The target is a YwqK family antitoxin from a toxin-antitoxin system of Myxococcia.

Target sequence: MARWLSLLALAALIGCDKDCPPGTTLFKGRDKLVGRHVEVCARNGSIGRHGLYKEFYDSAGKHLARKGEYKEDQPFGLFVTYDAKGKVDAVECFDATGKRVWKDGKAKDETAGGRACL

Starting nanobody, numbered sequentially along the chain: EVQLVESGGGLVQTGGSLRLSCTASGSTISTYAMGWYRQVPGTQYELVAGISTDGSTNYEDSVKGRFTISRDNAKNTLYLQMNSLKPEDTGMYYCAGFSSSSSELSWGQGTQVTVSS

Folding the sequences together gives this model.
């Protein structure tokens, strides 16, 4: 029991380096509706997005444009937008139902100054 | 890489039915997790129905019992049968797929569904 759980814990640590939680898979490609290259986690064998989400300015995935998280195909928590120089440009907050509850279009850091995300 | 083309949208009265099709080319969809998304302009996309690689299905609560997702691997086509349509079902419907073998994300161009009251 404990050794089996330790193997699962090791796999989870390796998964953290890939930005996808256990039980999900990283998918890459151009999102036609966003118009950018994306990297998105989805539950294994399912279309449902779950885990980290990244958008890039370039097709090679080197220049981050936006990042956030999905839970059960809904945006959740903070989404951060970067300018072309990699500096924070905006932060949005999504609640547990996937609704945007605020946006700071003048944000200077990824937490929008510690503003609570409800 | 797969290319997806939706069809079957249109104008229909409340209580009516439509069948959406999503025909794939460039790859077989048998190894894809597939789904239908919809969007009213200015809102977030929502997953309406999904079909996993093992054939299991998942539906948004507001469409359960009215919509049916299916696929025909021989025709390389995904379907959405929409019955008992309501005005709130109005939107642009998109077919999407995740390939587990290539880690590829693909989207169609969308088909409009308009349900008149």
């Amino acid at each position: 029991m404990a050794r089996w759980l330790s193997l699962l814990a090791l796999a989870a640590l390796i998964g953290c380096d890939k930005d996808c939680p256990p039980g999900t898979t990283l998918f890459k490609g151009r999102d036609k509706l966003v118009g950018r290259h994306v990297e998105v986690c989805a539950r294994n064998g399912s279309i449902g997005r779950h885990g980290l989400y990244k958008e890039f300015y370039d097709s090679a995935g080197k220049h981050l444009a936006r990042k956030g998280e999905y839970k059960e195909d809904q945006p959740f928590g903070l989404f951060v937008t970067y300018d072309a120089k990699g500096k924070v440009d905006a932060v949005e907050c999504f609640d547990a139902t996937g609704k945007r509850v605020w946006k700071d279009g003048k944000a200077k850091d990824e937490t929008a100054g510690g503003r609570a995300c409800l | 890489e797969v290319q997806l083309v939706e069809s079957g949208g249109g104008l229909v009265q409340t209580g009516g039915s439509l069948r959406l099709s999503c025909t794939a080319s460039g790859s077989t969809i048998s190894t894809y997790a597939m789904g239908w998304y919809r969007q009213v302009p200015g809102t977030q996309y929502e997953l309406v129905a999904g079909i996993s690689t093992d054939g299991s299905t998942n539906y948004e609560d507001s469409v359960k019992g009215r919509f049916t997702i299916s696929r025909d691997n021989a025709k390389n086509t995904l379907y959405l049968q929409m019955n008992s349509l309501k005005p709130e079902d109005t939107g642009m419907y998109y077919c999407a797929g995740f390939s587990s073998s290539s880690s590829e994300l693909s989207w169609g161009q969308g088909t409009q569904v308009t349900v008149s009251s």

All structures and binding outcomes described here come from computation rather than measurement.

## Candidate 1: positions 33, 52 and 105

With leucine in place of Ala33, tryptophan in place of Ser52 and methionine in place of Leu105, the nanobody is predicted to bind worse. The mutations span all three CDRs, and neither this candidate nor the starting design docks convincingly, so contacts cannot explain the result. The starting design remains the template, the best design so far and the one that receives the next mutations.

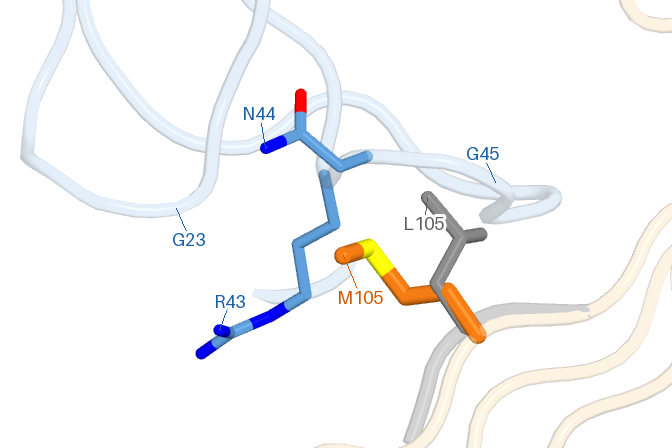
Methionine in place of Leu105 near target Arg43, Asn44 and Gly45, with the old binder overlaid on the new pose (old side chain gray, new orange, target blue). Only one of the repeated predictions is pictured each time, with dashes for its possible hydrogen bonds; some don't hold up in repeat predictions, and the text doesn't count them.

## Candidate 2: position 35

Aspartate in place of Gly35, at the end of CDR1, is predicted to be harmful. It puts a charge where there was no side chain, but the binding mode is too uncertain to show what that charge meets.

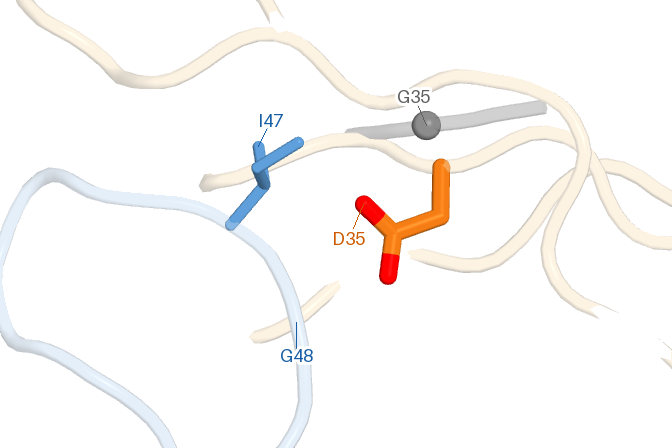
Aspartate in place of Gly35, with target Ile47 and Gly48.

## Candidate 3: position 35

Tyrosine in place of Gly35 is a predicted loss, again without a reliable complex. Since an acid and an aromatic both fare poorly, the position may simply have little room.

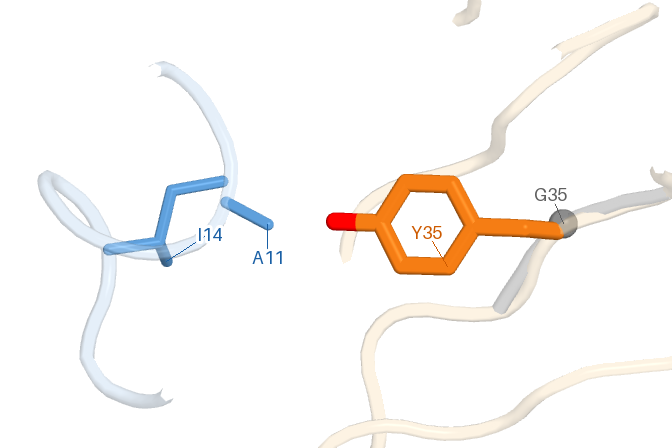
Tyrosine in place of Gly35 near target Ala11 and Ile14, with the old binder overlaid on the new pose.

## Candidate 4: positions 97, 103 and 104

Isoleucine in place of Gly97, glycine in place of Ser103 and aspartate in place of Glu104 are together predicted to be harmless. They redistribute bulk and flexibility in CDR3 without producing a well-defined interface, and the template stays.

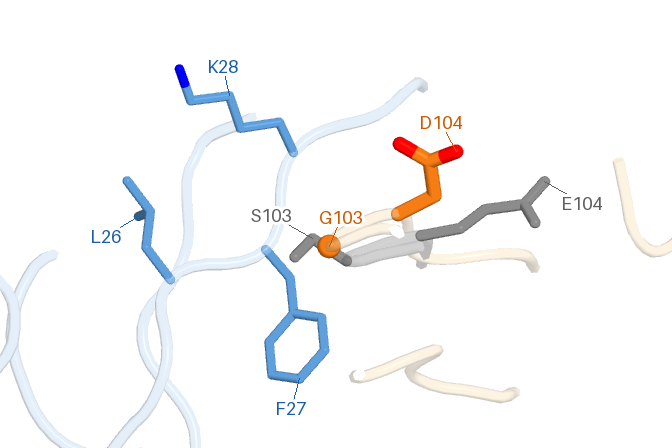
Glycine in place of Ser103 and aspartate in place of Glu104, with target Leu26, Phe27 and Lys28.

## Candidate 5: position 53

Valine in place of Thr53 leaves predicted binding about the same. This CDR2 mutation trades a hydroxyl for a methyl group while keeping the branched shape. The docking stays uncertain, and threonine is retained.

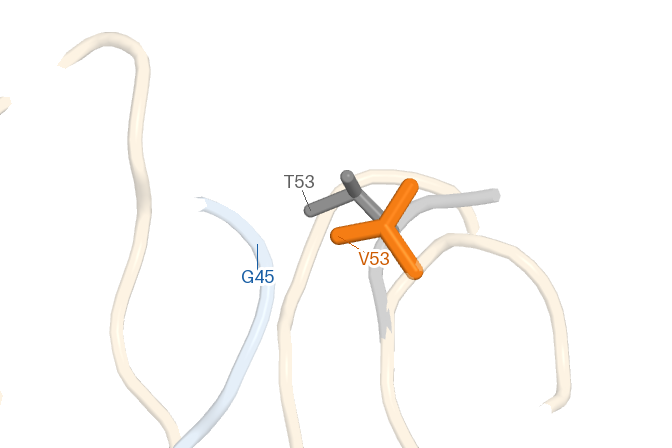
Valine in place of Thr53, with target Gly45.

## Candidate 6: position 99

Tyrosine in place of Ser99 is predicted to be tolerated, with no real gain. The ring adds considerable surface to CDR3 but finds no dependable partner, and it is not carried forward.

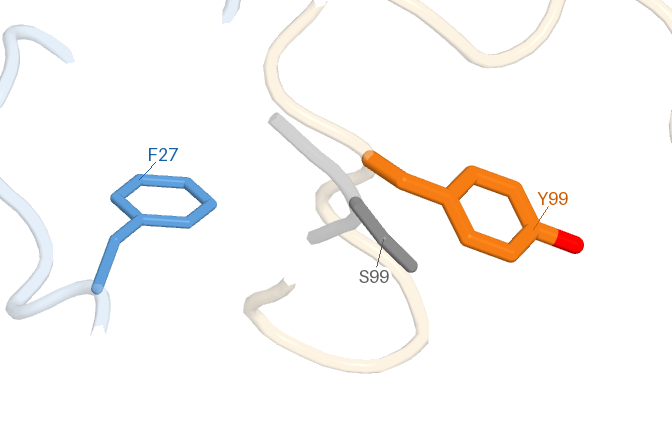
Tyrosine in place of Ser99, with target Phe27.

## Candidate 7: position 53

Phenylalanine in place of Thr53 makes little predicted difference, and the template stands. With no settled binding mode, indifference to both valine and phenylalanine says little about what a docked CDR2 would need.

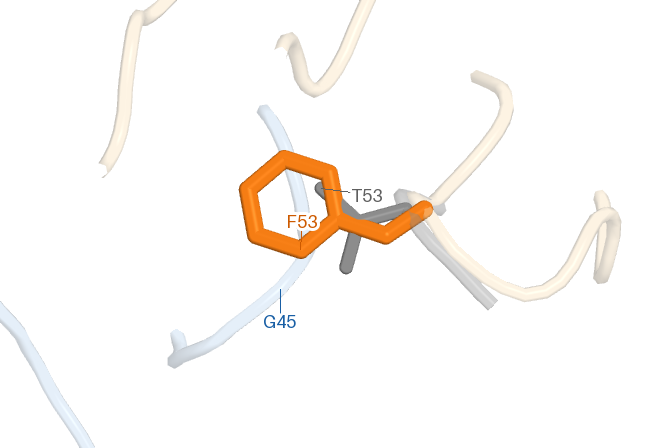
Phenylalanine in place of Thr53, with target Gly45.

## Candidate 8: position 98

Lysine in place of Phe98 is predicted to be helpful. The nanobody now adopts a credible pose, with this CDR3 lysine resting against target Ile47. Its methylene chain can cover a hydrophobic residue while the charged tip stays solvated, which may suit this site better than a rigid ring. This candidate becomes the template.

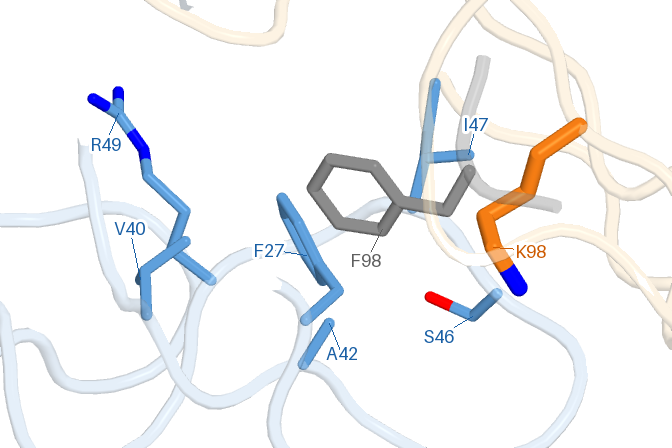
Lysine in place of Phe98, with target Phe27, Ala42, Ser46 and Ile47.

## Candidate 9: position 35

Isoleucine in place of Gly35 is expected to give a much weaker binder. The template's glycine just grazes target Ile47, and with isoleucine the defined pose disappears. Hydrophobic character evidently does not help. As with aspartate and tyrosine, the side chain probably takes up needed space.

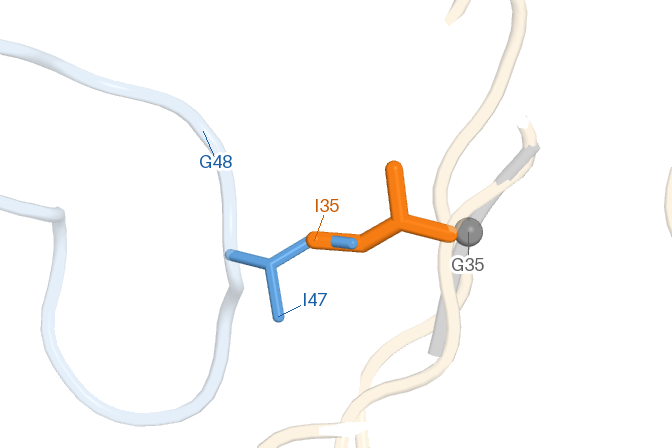
Isoleucine in place of Gly35, overlaid on the earlier pose beside target Ile47 and Gly48.

## Candidate 10: positions 35, 53 and 105

Glutamate in place of Gly35, arginine in place of Thr53 and serine in place of Leu105 add up to a large predicted loss. In the template, Gly35 skims target Ile47, Leu105 leans on it, and Thr53 lies against target Gly45, hydrogen bonded backbone to backbone. No reliable interface survives. Crowding at 35 and lost hydrophobic cover at 105 are both plausible causes, but the mutations cannot be separated.

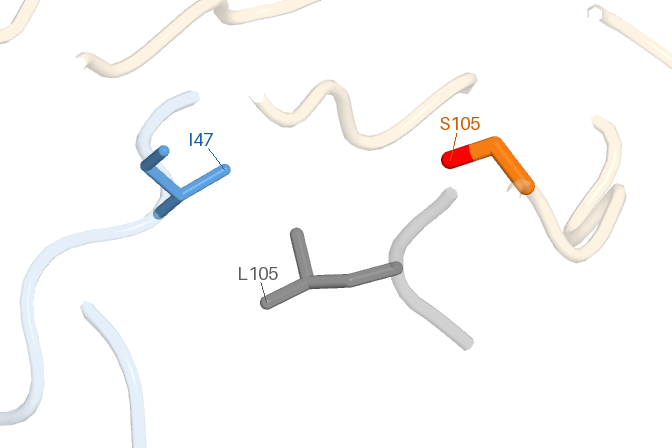
Serine in place of Leu105, overlaid on the earlier pose beside target Ile47.

## Candidate 11: position 103

With proline in place of Ser103, the nanobody is predicted to bind better. The serine only brushed target Phe27 and Lys28, whereas the proline sits against Thr25 and Phe27. Its ring offers a nonpolar surface to that strand and probably stiffens the serine-rich CDR3.

Elsewhere, binder Ser52 settles against target Ser46, and Thr53 gains a hydrogen bond to the target's Gly45 backbone. Lys98 gives up its packing on Ile47 and bonds to the backbone of target Arg43. The proline joins the template.

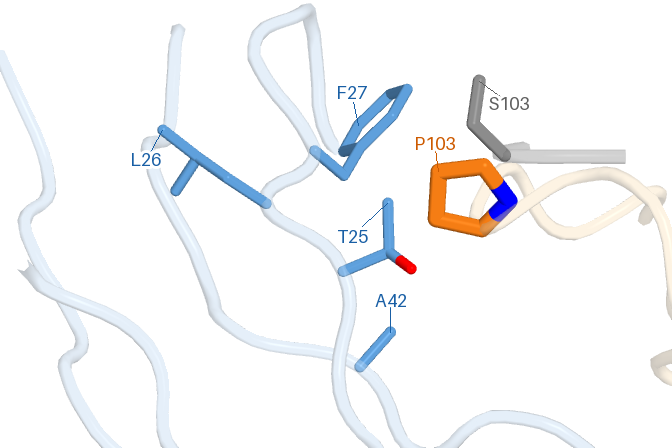
Proline in place of Ser103 near target Thr25 and Phe27, with the old binder overlaid on the new pose.

## Candidate 12: positions 52, 103 and 104

Leucine in place of Ser52, lysine in place of Pro103 and methionine in place of Glu104 are predicted to be very damaging. Each replaces a contacting residue: Ser52 meets target Ser46, Pro103 meets Thr25 and Phe27, and Glu104 also meets Phe27. The candidate no longer docks convincingly, perhaps because CDR2 and CDR3 are disturbed at once, though no single mutation can be blamed.

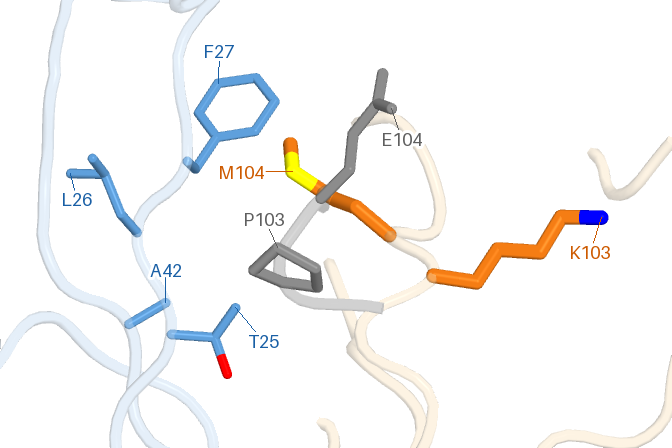
Lysine in place of Pro103 and methionine in place of Glu104, overlaid on the earlier pose near target Thr25 and Phe27.

## Candidate 13: position 50

Asparagine in place of Gly50 is predicted to be harmful. Where this CDR2 glycine lightly touched target Ile47, the amide hydrogen bonds to target Ser46. However, Ser52 loses its packing on Ser46, and Thr53 and Lys98 lose the backbone bonds they gained with the proline. CDR3 picks up contacts along target Phe27, Lys28 and Gly29, apparently too little to compensate. The template keeps glycine.

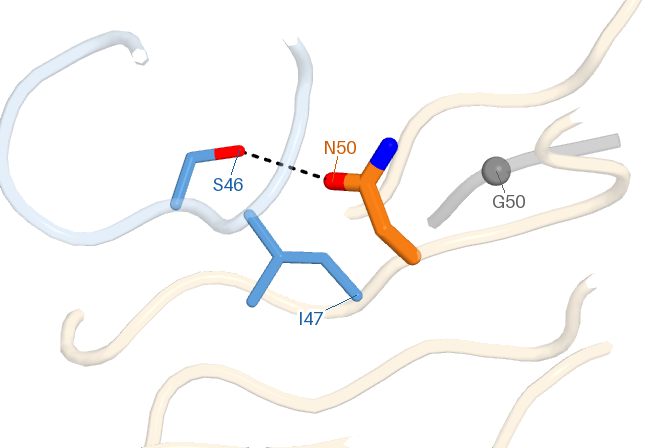
Asparagine in place of Gly50, with target Ser46 and Ile47.

## Candidate 14: positions 50, 101 and 105

Asparagine in place of Gly50, arginine in place of Ser101 and valine in place of Leu105 bring a large predicted gain. Here Asn50 lies against target Ile47 and hydrogen bonds to target Asp73, a good acceptor for its amide. Val105 keeps the leucine's contact with Ile47, while Arg101, like the serine, has no persistent partner.

The framework contacts shift too. Binder Tyr37 now touches and hydrogen bonds to Asp73, and Gln44 reaches target Arg66, while Tyr45 leaves target Asp31 and binder Leu47 leaves target Ile47. Asparagine alone was a predicted loss, so the gain depends on one or both CDR3 mutations. Perhaps the smaller valine lets the nanobody reseat around Ile47, but that is not tested separately. All three mutations enter the template.

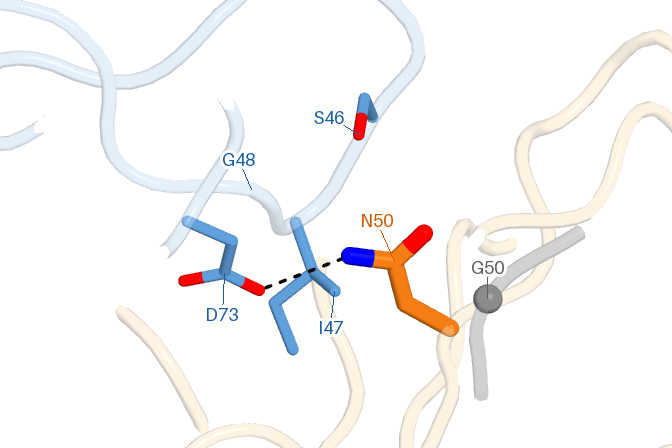
Asparagine in place of Gly50, with target Ser46, Ile47, Gly48 and Asp73.

## Candidate 15: position 33

With leucine in place of Ala33, the nanobody is predicted to bind far worse. The CDR1 alanine fits against target Ser46 and Ile47, and the leucine leaves no trustworthy pose. There is probably room for a methyl group and little more, consistent with the predicted loss in candidate 1, which also carries this leucine. Alanine stays.

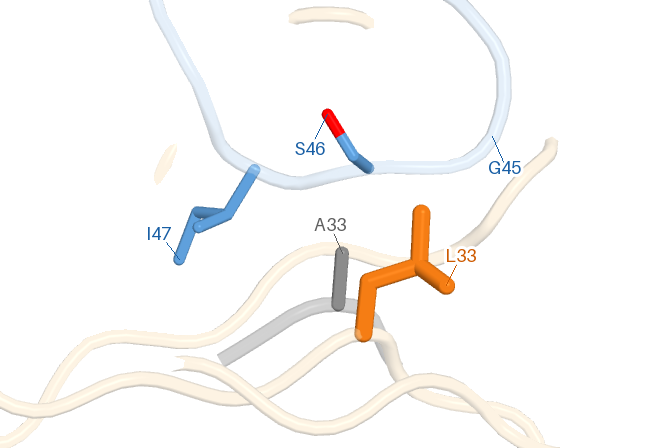
Leucine in place of Ala33, with target Gly45, Ser46 and Ile47.

## Candidate 16: position 52

Aspartate in place of Ser52 is predicted to be strongly damaging. It keeps the serine's packing on target Ser46 and adds a hydrogen bond to it, while binder Leu47 and Ala96 come against target Ile47. But Ala33 loses Ile47, and the hydrogen bonds from Asn50 to target Asp73 and from Asn58 to the target's Glu72 backbone break. The larger, charged side chain seems to pull CDR2 away from that acidic loop, so the template is unchanged.

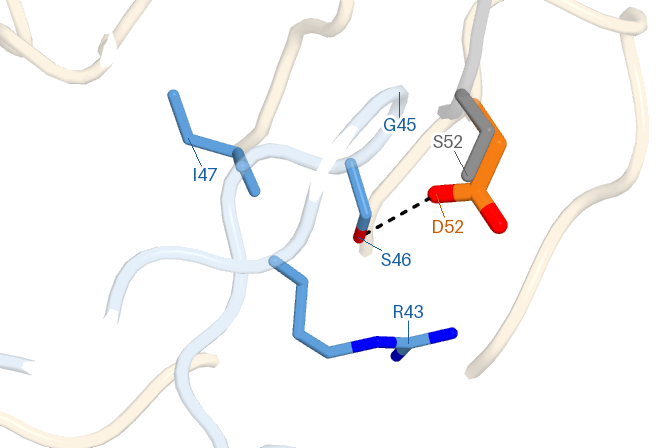
Aspartate in place of Ser52, with target Arg43, Gly45, Ser46 and Ile47.

## What the predictions favor

The best design overall is candidate 14, carrying Asn50, Lys98, Arg101, Pro103 and Val105. It has a confidently modelled interface and is expected to be a far stronger binder than the starting nanobody.

Final sequence: EVQLVESGGGLVQTGGSLRLSCTASGSTISTYAMGWYRQVPGTQYELVANISTDGSTNYEDSVKGRFTISRDNAKNTLYLQMNSLKPEDTGMYYCAGKSSRSPEVSWGQGTQVTVSS

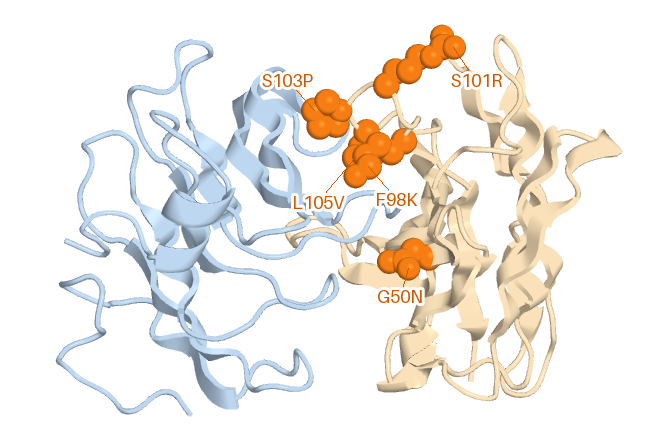
The final complex, with the target pale blue, the binder pale orange and side chains that differ from the start as orange spheres.

The predictions favor a close fit around the target's Gly45–Ile47 loop. Binder Ala33, Asn50, Lys98 and Val105 surround Ile47 together with Tyr37, supplying mostly compact or slender side chains. Small Ser52 rests on Ser46, Thr53 pairs with the Gly45 backbone, and the long lysine at 98 reaches the backbone of Arg43 and Ser46.

The target's acidic loop is best met by neutral hydrogen-bonding groups: Tyr37 and Asn50 for Asp73, and Asn58 for the Glu72 backbone. Asn50 is favored only in the company of Arg101 and Val105. On the target's Thr25–Phe27 strand, a nonpolar proline ring at 103 is favored, with Glu104 alongside. Framework aromatics complete the interface, as Tyr45, Tyr94 and Trp107 cover target Leu33, with Tyr45 hydrogen bonding to Arg49 and Trp107 to Asp31.

The things to avoid are replacing Gly35, adding bulk at 33 and putting aspartate at 52. A new hydrogen bond to target Ser46, whether from position 50 or 52, comes with a predicted loss when it displaces the contacts around it.